Side-chain choices in a nanobody against a DUF2188 domain-containing protein

The target is a DUF2188 domain-containing protein from the Azotobacter group.

Target sequence: MAKTEEYDMAIWSITFNKDGNTVKMVTESAAKPSVEEASRKVLELARREGFERRDNGGGNGAKEPALQLFERYGITLSGILKTG

Starting nanobody, numbered sequentially along the chain: EVQLLESGGGLVQPGGSLRLSCAASGFSIGDSGMSWVRQAPGKGPEWVSGISRDGGVEYYARSVKGRFTISRDNSKNTLYLQMNSLRAEDTAVYYCARDSPNSRSPLSLSSVDYRGQGTLVTVSS

The predicted pose of the binder on its target:
């Protein structure tokens, strides 16, 4: 009856808006990602995918990931949902 | 030689559904981002949806959010667009497209470096 010592990982959908369009990315995590964790994943995605920056690379912006997303890329998170 | 062959278009009533397929050859769709683009009569081309190289990111234009779902099957080298709740304004030729690896944003037509011949979707009563 006992399972392994590790809990099953779940698949989460992180949804955000960029330039009026909806972006849905998936990530695997045992627990629901926090807003901070989701924002860090979206920041990494934005760098990897080469999203156009709005802050011209100046670097004087906010330290918190959600504010960095908005200031650097104009991105706002809109949802974190379990999808599997 | 790169080829993209779209299929699955047709005439449907408003509220109906269609599933578009795009068979790719000459490259592996798992090595690039892929997009759907449409062009309605008398209008310029419009980017509709995209999927990242690893399949972990899906992009949707506001006009199709919640109604269309992009997916792919890398083992069949095929891209799909499931279209639900179709409306008259969805009438267009739909093109399967490969995204440029140098794109600044997969959410724009400038990201596309090749597209197929298209498949016609007509939504009319």
């Amino acid at each position: 009856m006992a399972k392994t010592e590790e809990y099953d990982m779940a698949i989460w959908s992180i949804t955000f808006n960029k330039d009026g369009n909806t972006v849905k990315m998936v990530t695997e995590s045992a627990a629901k990602p926090s807003v901070e964790e989701a924002s860090r994943k979206v920041l990494e995605l934005a760098r990897r995918e080469g999203f156009e920056r709005r802050d011209n690379g100046g670097g004087n912006g906010a330290k918190e990931p959600a504010l960095q997303l908005f200031e650097r890329y104009g991105i706002t998170l809109s949802g974190i949902l379990k999808t599997g | 030689e790169v080829q993209l062959l779209e299929s699955g278009g047709g005439l449907v009533q408003p509220g109906g559904s269609l599933r578009l397929s795009c068979a790719a050859s000459g490259f592996s769709i798992g090595d690039s981002g892929m997009s759907w683009v449409r062009q309605a009569p008398g209008k310029g081309p419009e980017w509709v949806s995209g999927i990242s190289r690893d399949g972990g990111v899906e992009y949707y234009a506001r006009s199709v959010k919640g109604r269309f779902t992009i997916s792919r099957d890398n083992s069949k080298n095929t891209l799909y667009l499931q279209m639900n709740s179709l409306r008259a304004e969805d009438t267009a030729v739909y093109y399967c497209a490969r995204d440029s690896p140098n794109s600044r944003s997969p959410l724009s037509l400038s990201s596309v470096d090749y597209r197929g011949q298209g498949t016609l979707v007509t939504v009319s009563s």

All structures and binding outcomes here are computational predictions, and none has been measured.

Variant 1 introduces G56→R in the binder's CDR2, where glycine makes a backbone-to-backbone hydrogen bond with target V26. Under this mutation, predicted binding is much better. R56 keeps the bond and also rests its side chain against V26, which lies in a strand. The likely benefit is that arginine's long aliphatic stem covers nonpolar surface that glycine cannot. This variant becomes the parent, the design on which further mutations are made.

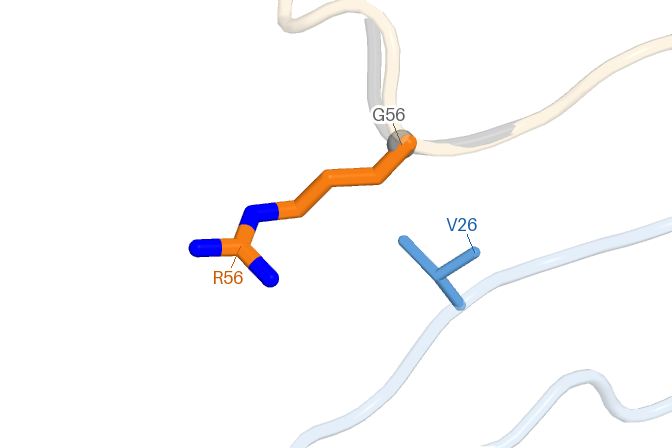
G56→R beside target V26, with the old residue in gray, the new side chain in orange and the target in blue. Dashes in these pictures mark polar contacts in a single prediction; the text follows the consensus of the predictions, so the two can differ.

Variant 2 combines Y59→L in CDR2 with R104→H and S105→V in CDR3. In the parent, Y59 lies against target V23 and F51, R104 hydrogen-bonds to the backbone of target R48, and S105 grazes target E49. Relative to the parent, these mutations make the modelled interaction much weaker. No reliable complex emerges, so there are no new contacts to inspect. Losing the aromatic ring at 59 is a plausible cause, but the three effects cannot be separated.

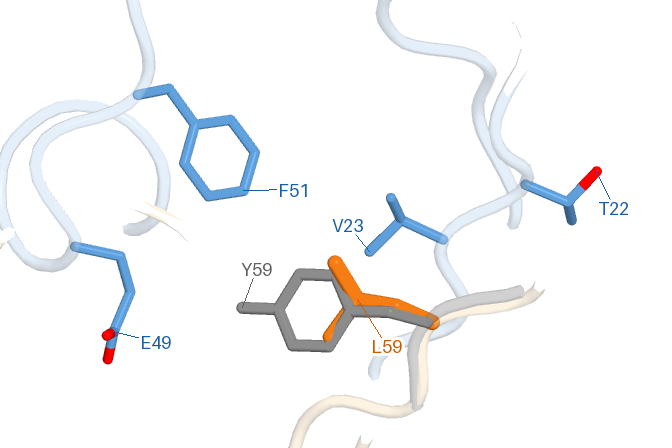
Y59→L among target T22, V23, E49 and F51.

Variant 3 makes S103→A and S105→N in CDR3. S103 has no lasting contact with the target, and S105 only brushes target E49. Carrying both mutations, the binder is predicted to be improved in binding. N105 forms a backbone-to-backbone hydrogen bond with G50 in a target loop, A103 just reaches target E49, and binder framework residue R62 gains a backbone hydrogen bond to target N21. The pair may help CDR3 adopt a shape that fits the target loop. Both mutations pass into the new parent.

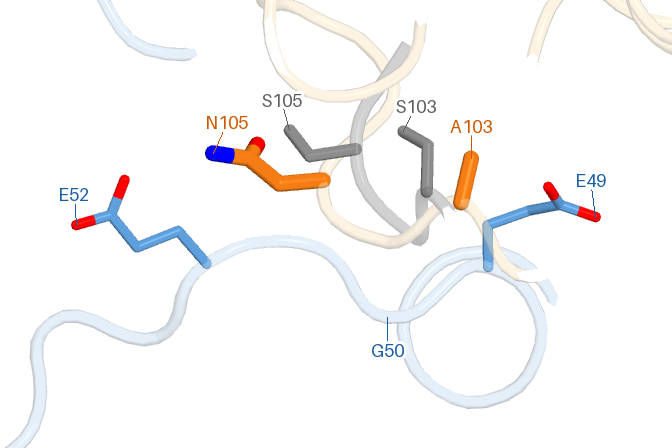
S103→A and S105→N near target E49, G50 and E52.

Variant 4 carries R56→N, V57→Q and, in CDR3, L107→T. In this parent, R56 contacts target V26 and also forms a salt bridge with target E28. V57 sits against target M25 and the helix residue L45, while L107 leans on target K18. With these mutations in place, the binder is expected to bind much worse. Its placement on the target becomes uncertain. All three replacements are small or medium-sized polar residues, which probably serve these largely nonpolar contacts poorly.

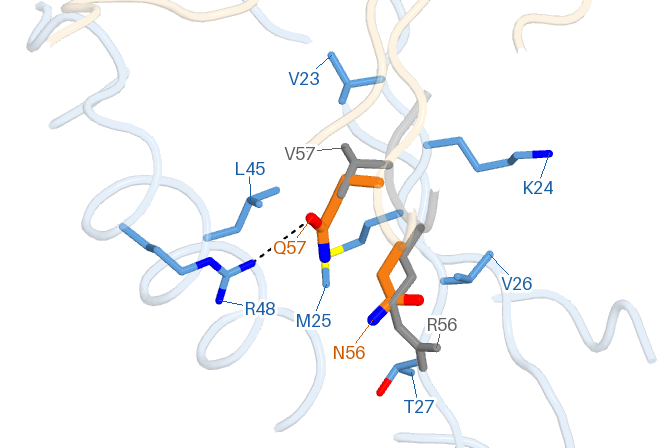
R56→N and V57→Q with target residues V23 through T27, L45 and R48.

Variant 5 makes the single mutation N105→T, at the residue whose backbone bonds to target G50. Its predicted effect is to reduce binding. T105 holds no steady contact with the target. Although the lost bond belongs to the main chain, a side chain influences which conformations that chain can take, and the β-branched threonine may disfavor one that asparagine allows.

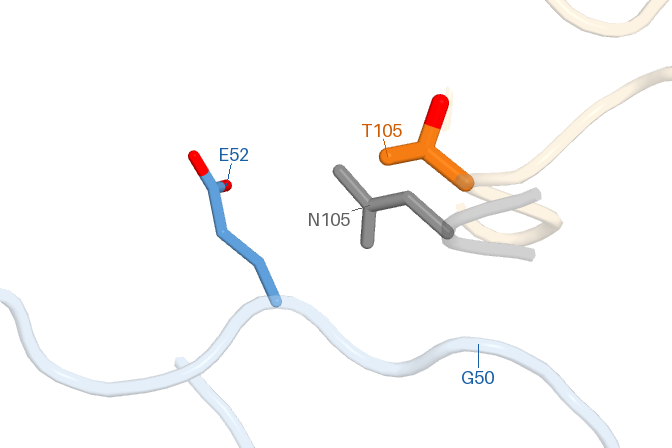
N105→T near target G50 and E52.

Variant 6 combines E58→D and Y59→W in CDR2 with A103→M. E58 pairs its backbone with target K24 and lies against that residue, Y59 covers target V23 and F51, and A103 grazes target E49. In silico, the combination should lower affinity sharply. The model finds no convincing bound arrangement. A shorter acid may reach K24 less well and tryptophan may be too bulky for the tyrosine's site, but neither idea is tested separately.

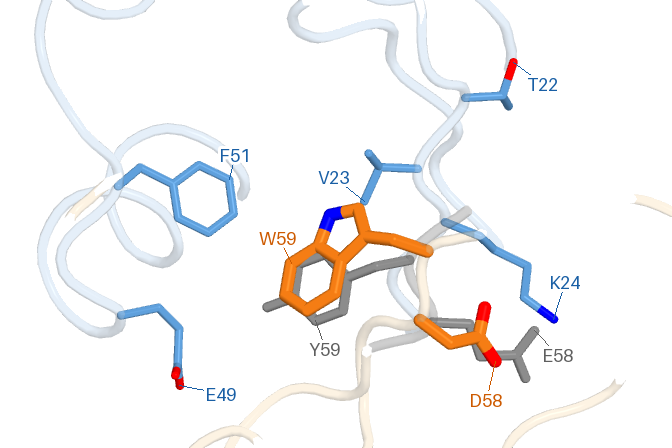
E58→D and Y59→W with target T22, V23, K24, E49 and F51.

Variant 7 introduces N105→H, again replacing the backbone partner of target G50. Under this mutation, predicted binding is worse. H105 only skims target E49 and F51, and the G50 bond is gone. Binder L107 gains a contact with target N21, apparently too little to compensate. Histidine is not β-branched, so branching alone cannot explain the preference at 105. Asparagine's tolerance of unusual backbone angles may be what sets it apart.

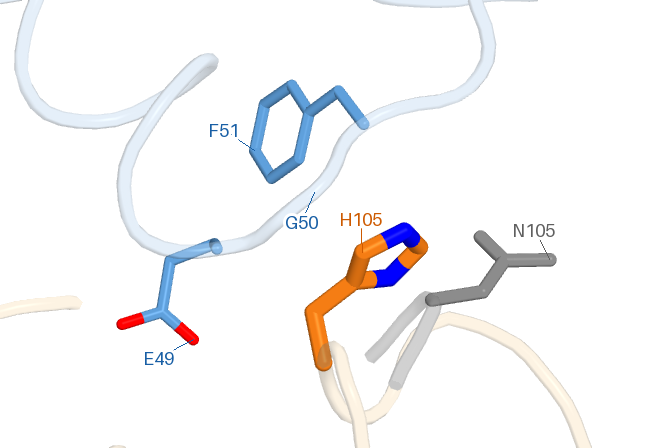
N105→H near target E49, G50 and F51, with the parent binder laid onto the new pose.

Variant 8 pairs R56→A with E58→T. The parent's side chains at these positions reach target V26 and E28, and target K24, respectively. Relative to the parent, the pair makes the computed interaction weaker. Both backbone hydrogen bonds survive, but the side-chain contacts disappear, as does the bond from binder R62 to target N21. This suggests that backbone pairing with the target strand benefits from side chains long enough to lie across it.

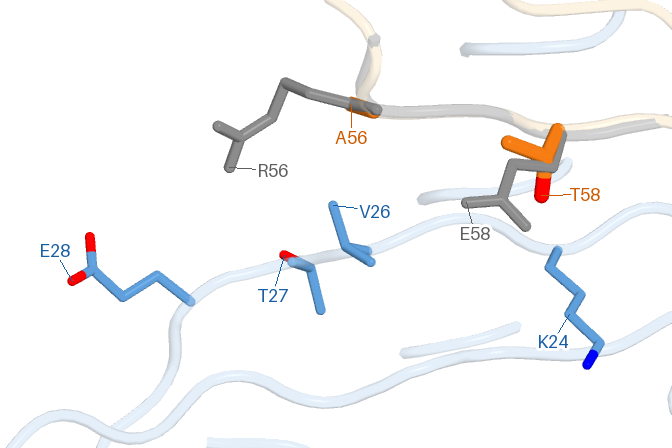
R56→A and E58→T beside target K24, V26, T27 and E28.

Variant 9 contains R56→S, Y59→L and N105→S. The outgoing residues engage target V26 and E28, target V23 and F51, and target G50, respectively. Carrying these mutations, the binder is predicted to be severely impaired in binding. No trustworthy structure of the complex results. Three separate points of attachment change together, so the loss may be cumulative, although Y59→L is shared with the similarly poor variant 2.

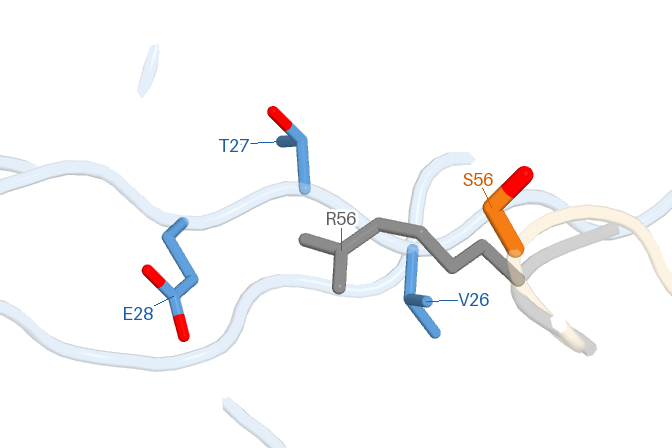
R56→S beside target V26, T27 and E28.

Variant 10 makes R56→Y, at the contact with target V26 and E28, and Y59→V, at the contact with target V23 and F51. With both in place, the model suggests that the binder binds much worse. Y56 retains the bond and packing with V26 but has no salt bridge. V59 touches target N21 and V23 and no longer reaches F51. Binder V57 loses target M25, and binder R62 loses target G20 and N21. A new salt bridge from binder E58 to target K24 and a contact from binder L107 to target V23 do not make up the difference. Valine is probably too short to stand in for the ring at 59.

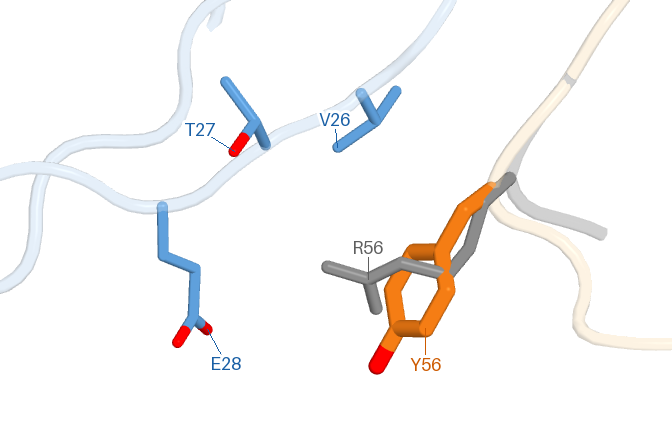
R56→Y beside target V26, T27 and E28.

Variant 11 combines R56→L, Y59→K and R104→L. In the parent, R56 meets target V26 and E28, Y59 rests on target V23 and F51, and R104 lightly touches target E49 and G50. The predicted effect is to reduce binding greatly. The binder finds no well-defined position on the target. A charged lysine facing valine and phenylalanine is a likely liability, though the result cannot say what either leucine does alone.

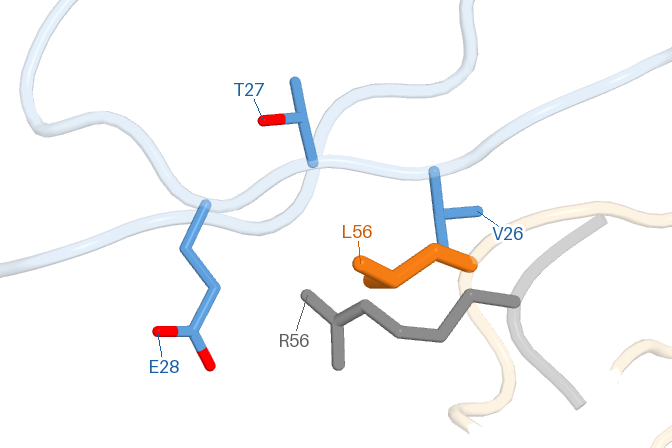
R56→L beside target V26, T27 and E28.

Variant 12 combines R56→L with L107→M and D113→A in CDR3. R56 contacts target V26 and E28, L107 leans on target K18, and D113 has no stable target contact. In silico, these mutations should raise affinity. M107 spreads across target K18, N21, V23 and F51. L56 keeps the bond and packing with V26 while giving up the salt bridge, and A113 stays out of the interface. The broader reach of the flexible methionine is the most visible explanation, but it is not isolated. The result also suggests that R56→L was not the main problem in variant 11. This variant becomes the parent.

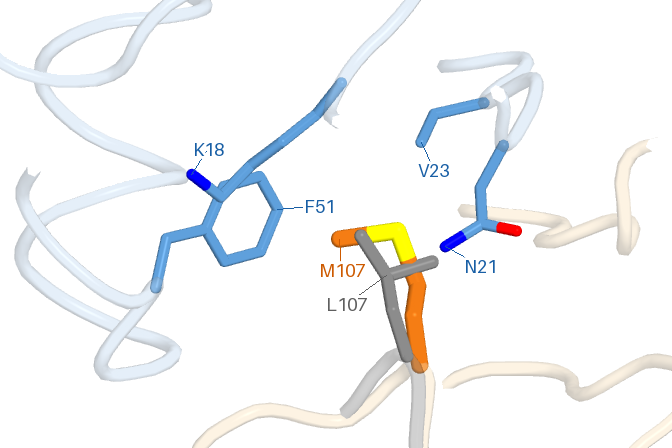
L107→M among target K18, N21, V23 and F51.

Variant 13 carries L56→D, R104→W and, also in CDR3, P106→Y. L56 lies on target V26, R104 brushes target E49 and G50, and P106 sits against target E49 and F51. Under these mutations, predicted binding is much worse. W104 takes up target K18, V23 and F51, while Y106 makes no steady contact. Binder N105 loses its bond to target G50, and binder M107 loses target K18 and N21. D56 keeps its backbone bond but trades packing for a salt bridge with target R48, and binder Y59 gains a hydrogen bond to target E49. The new contacts seem a poor exchange for the parent's CDR3 arrangement and its cover over V26.

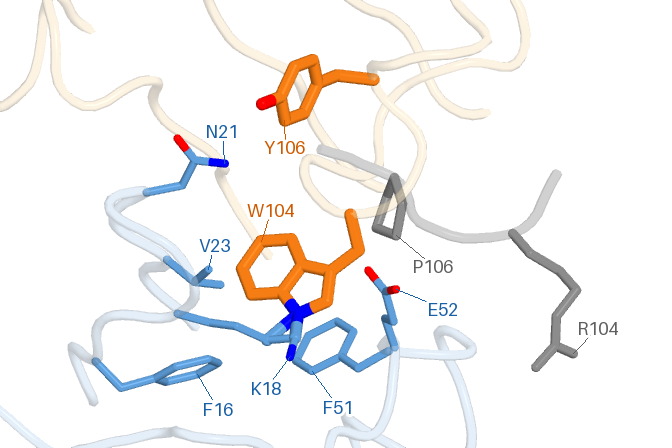
R104→W and P106→Y near target K18, N21, V23 and F51, with the parent binder laid onto the new pose.

Variant 14 changes three CDR2 residues through L56→P, V57→I and Y59→R. These positions contact target V26, target M25 and L45, and target V23 and F51, respectively. Relative to the parent, the mutations make the modelled interaction far weaker. The bound geometry is too uncertain to read. Proline lacks an amide hydrogen and could disturb pairing with the target strand, while arginine brings charge to a nonpolar patch. The effect of the conservative isoleucine remains unknown.

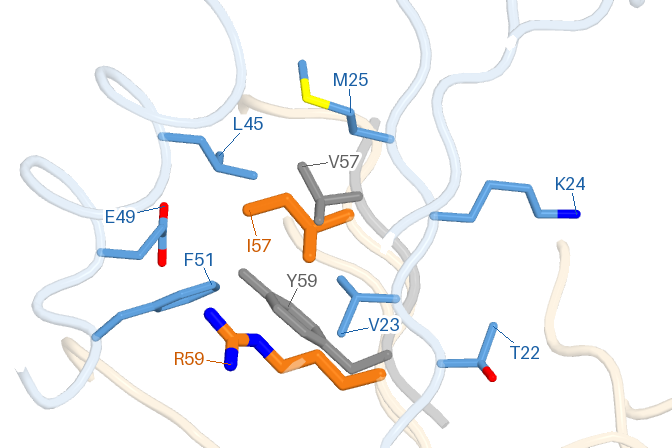
V57→I and Y59→R with target V23, M25, L45, F51 and their neighbors.

Variant 15 pairs N105→W with M107→Q. N105 bonds to the backbone of target G50, and M107 spans target K18, N21, V23 and F51. Carrying this pair, the binder is predicted to be impaired in binding. W105 moves onto N21, V23 and F51 and pairs its backbone with target E52. Q107 has no lasting contact, and binder P106 leaves target E49 and F51. As in variant 13, a tryptophan finds the nonpolar patch but apparently fails to replace what several CDR3 residues provide together.

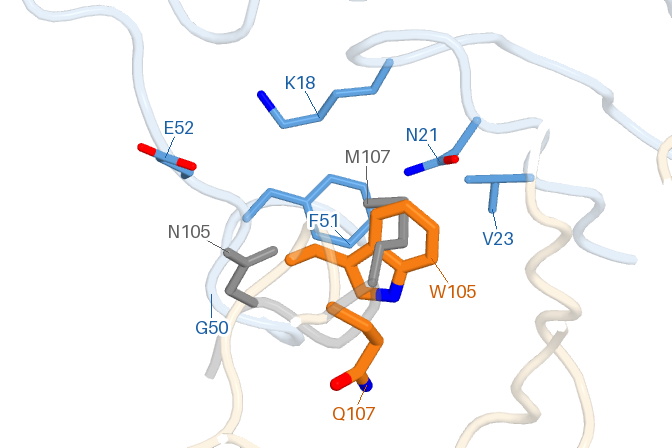
N105→W and M107→Q with target K18, N21, V23, G50, F51 and E52.

Variant 16 makes L56→M alone, where leucine bonds to and rests against target V26. With methionine in place, the binder is expected to bind about the same. M56 reproduces both interactions, which suggests that the position needs some aliphatic bulk without demanding an exact shape. The parent keeps leucine.

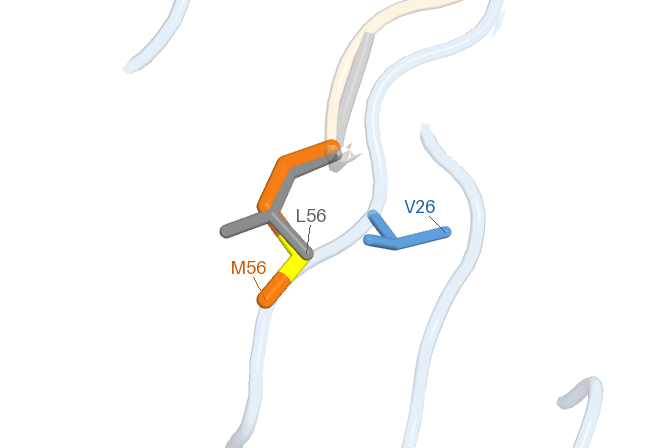
L56→M beside target V26.

Variant 17 introduces D54→S in CDR2 and S100→Y in CDR3, where neither original residue holds a contact with the target. What these mutations do to predicted binding is essentially nothing. The replacements do not engage the target either, which probably explains why changes in charge and size pass unnoticed. Neither is carried forward.

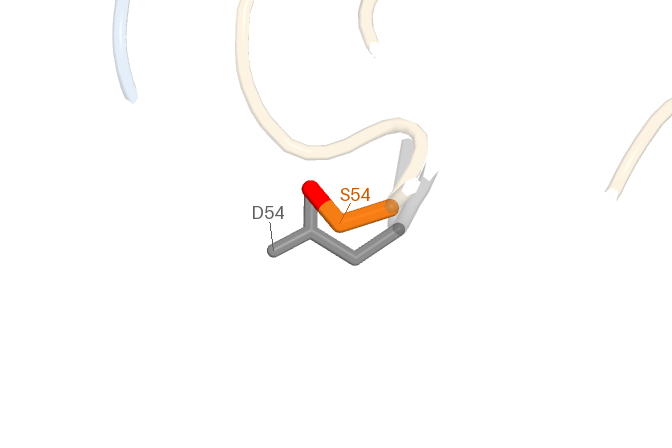
D54→S, with no target residue close enough to be drawn.

Variant 18 combines Y59→R and M107→Q. Both outgoing residues lie against target V23 and F51, and M107 also reaches target K18 and N21. In silico, the pair should lower affinity greatly. No dependable complex is obtained. The likely reason is that two side chains covering the same nonpolar patch become strongly polar at once. The loss exceeds that of variant 15, which shares M107→Q, so Y59→R is suspect, although W105 may have softened the earlier result.

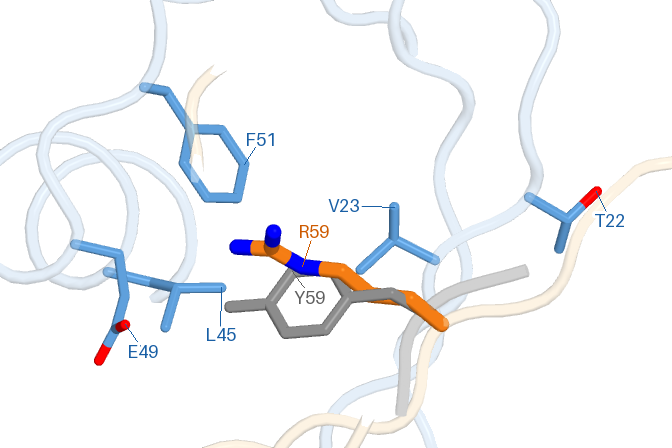
Y59→R among target T22, V23, L45, E49 and F51.

The best design overall is variant 12, which is predicted to bind much better than the starting nanobody. It differs from the start by G56→L, S103→A, S105→N, L107→M and D113→A.

Final sequence: EVQLLESGGGLVQPGGSLRLSCAASGFSIGDSGMSWVRQAPGKGPEWVSGISRDGLVEYYARSVKGRFTISRDNSKNTLYLQMNSLRAEDTAVYYCARDSPNARNPMSLSSVAYRGQGTLVTVSS

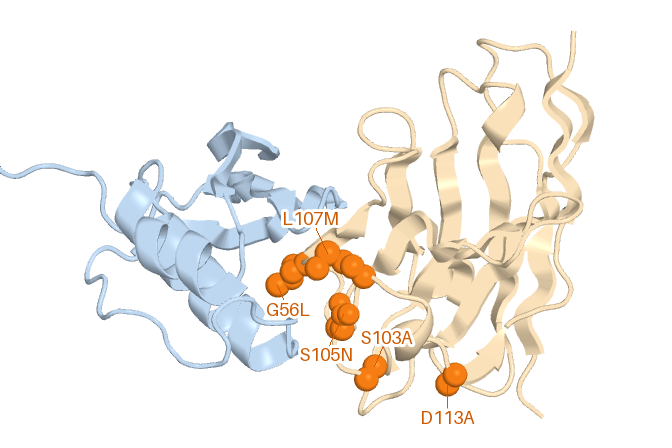
The whole final complex, with the target in pale blue, the binder in pale orange and the side chains that differ from the start as orange spheres.

Against this target, the predictions favor a binder whose residues 56, 58 and 60 pair backbone to backbone with target V26, K24 and T22, with side chains reinforcing that pairing. Position 56 suits an aliphatic stretch that covers V26. Leucine and methionine are about equal, arginine beats glycine, and a positive charge appears unnecessary. The favored designs also keep V57 against target M25 and L45, E58 along target K24, and framework R62 beside target G20.

The predictions also favor covering target V23 and F51 from both CDR2 and CDR3. Binder Y59 is the residue to preserve first: it is never mutated alone, but every variant with leucine, valine, tryptophan, lysine or arginine there fares much worse. In CDR3, the preferred set is N105 for the backbone bond to target G50, P106 against target E49 and F51, and a flexible nonpolar methionine at 107. The changes to avoid are threonine or histidine at 105 and, on the evidence of combined mutations, short side chains at 56 and 58, proline at 56, polar residues at 57 or 107, and large aromatics at 104 to 106 that rearrange the loop's contacts.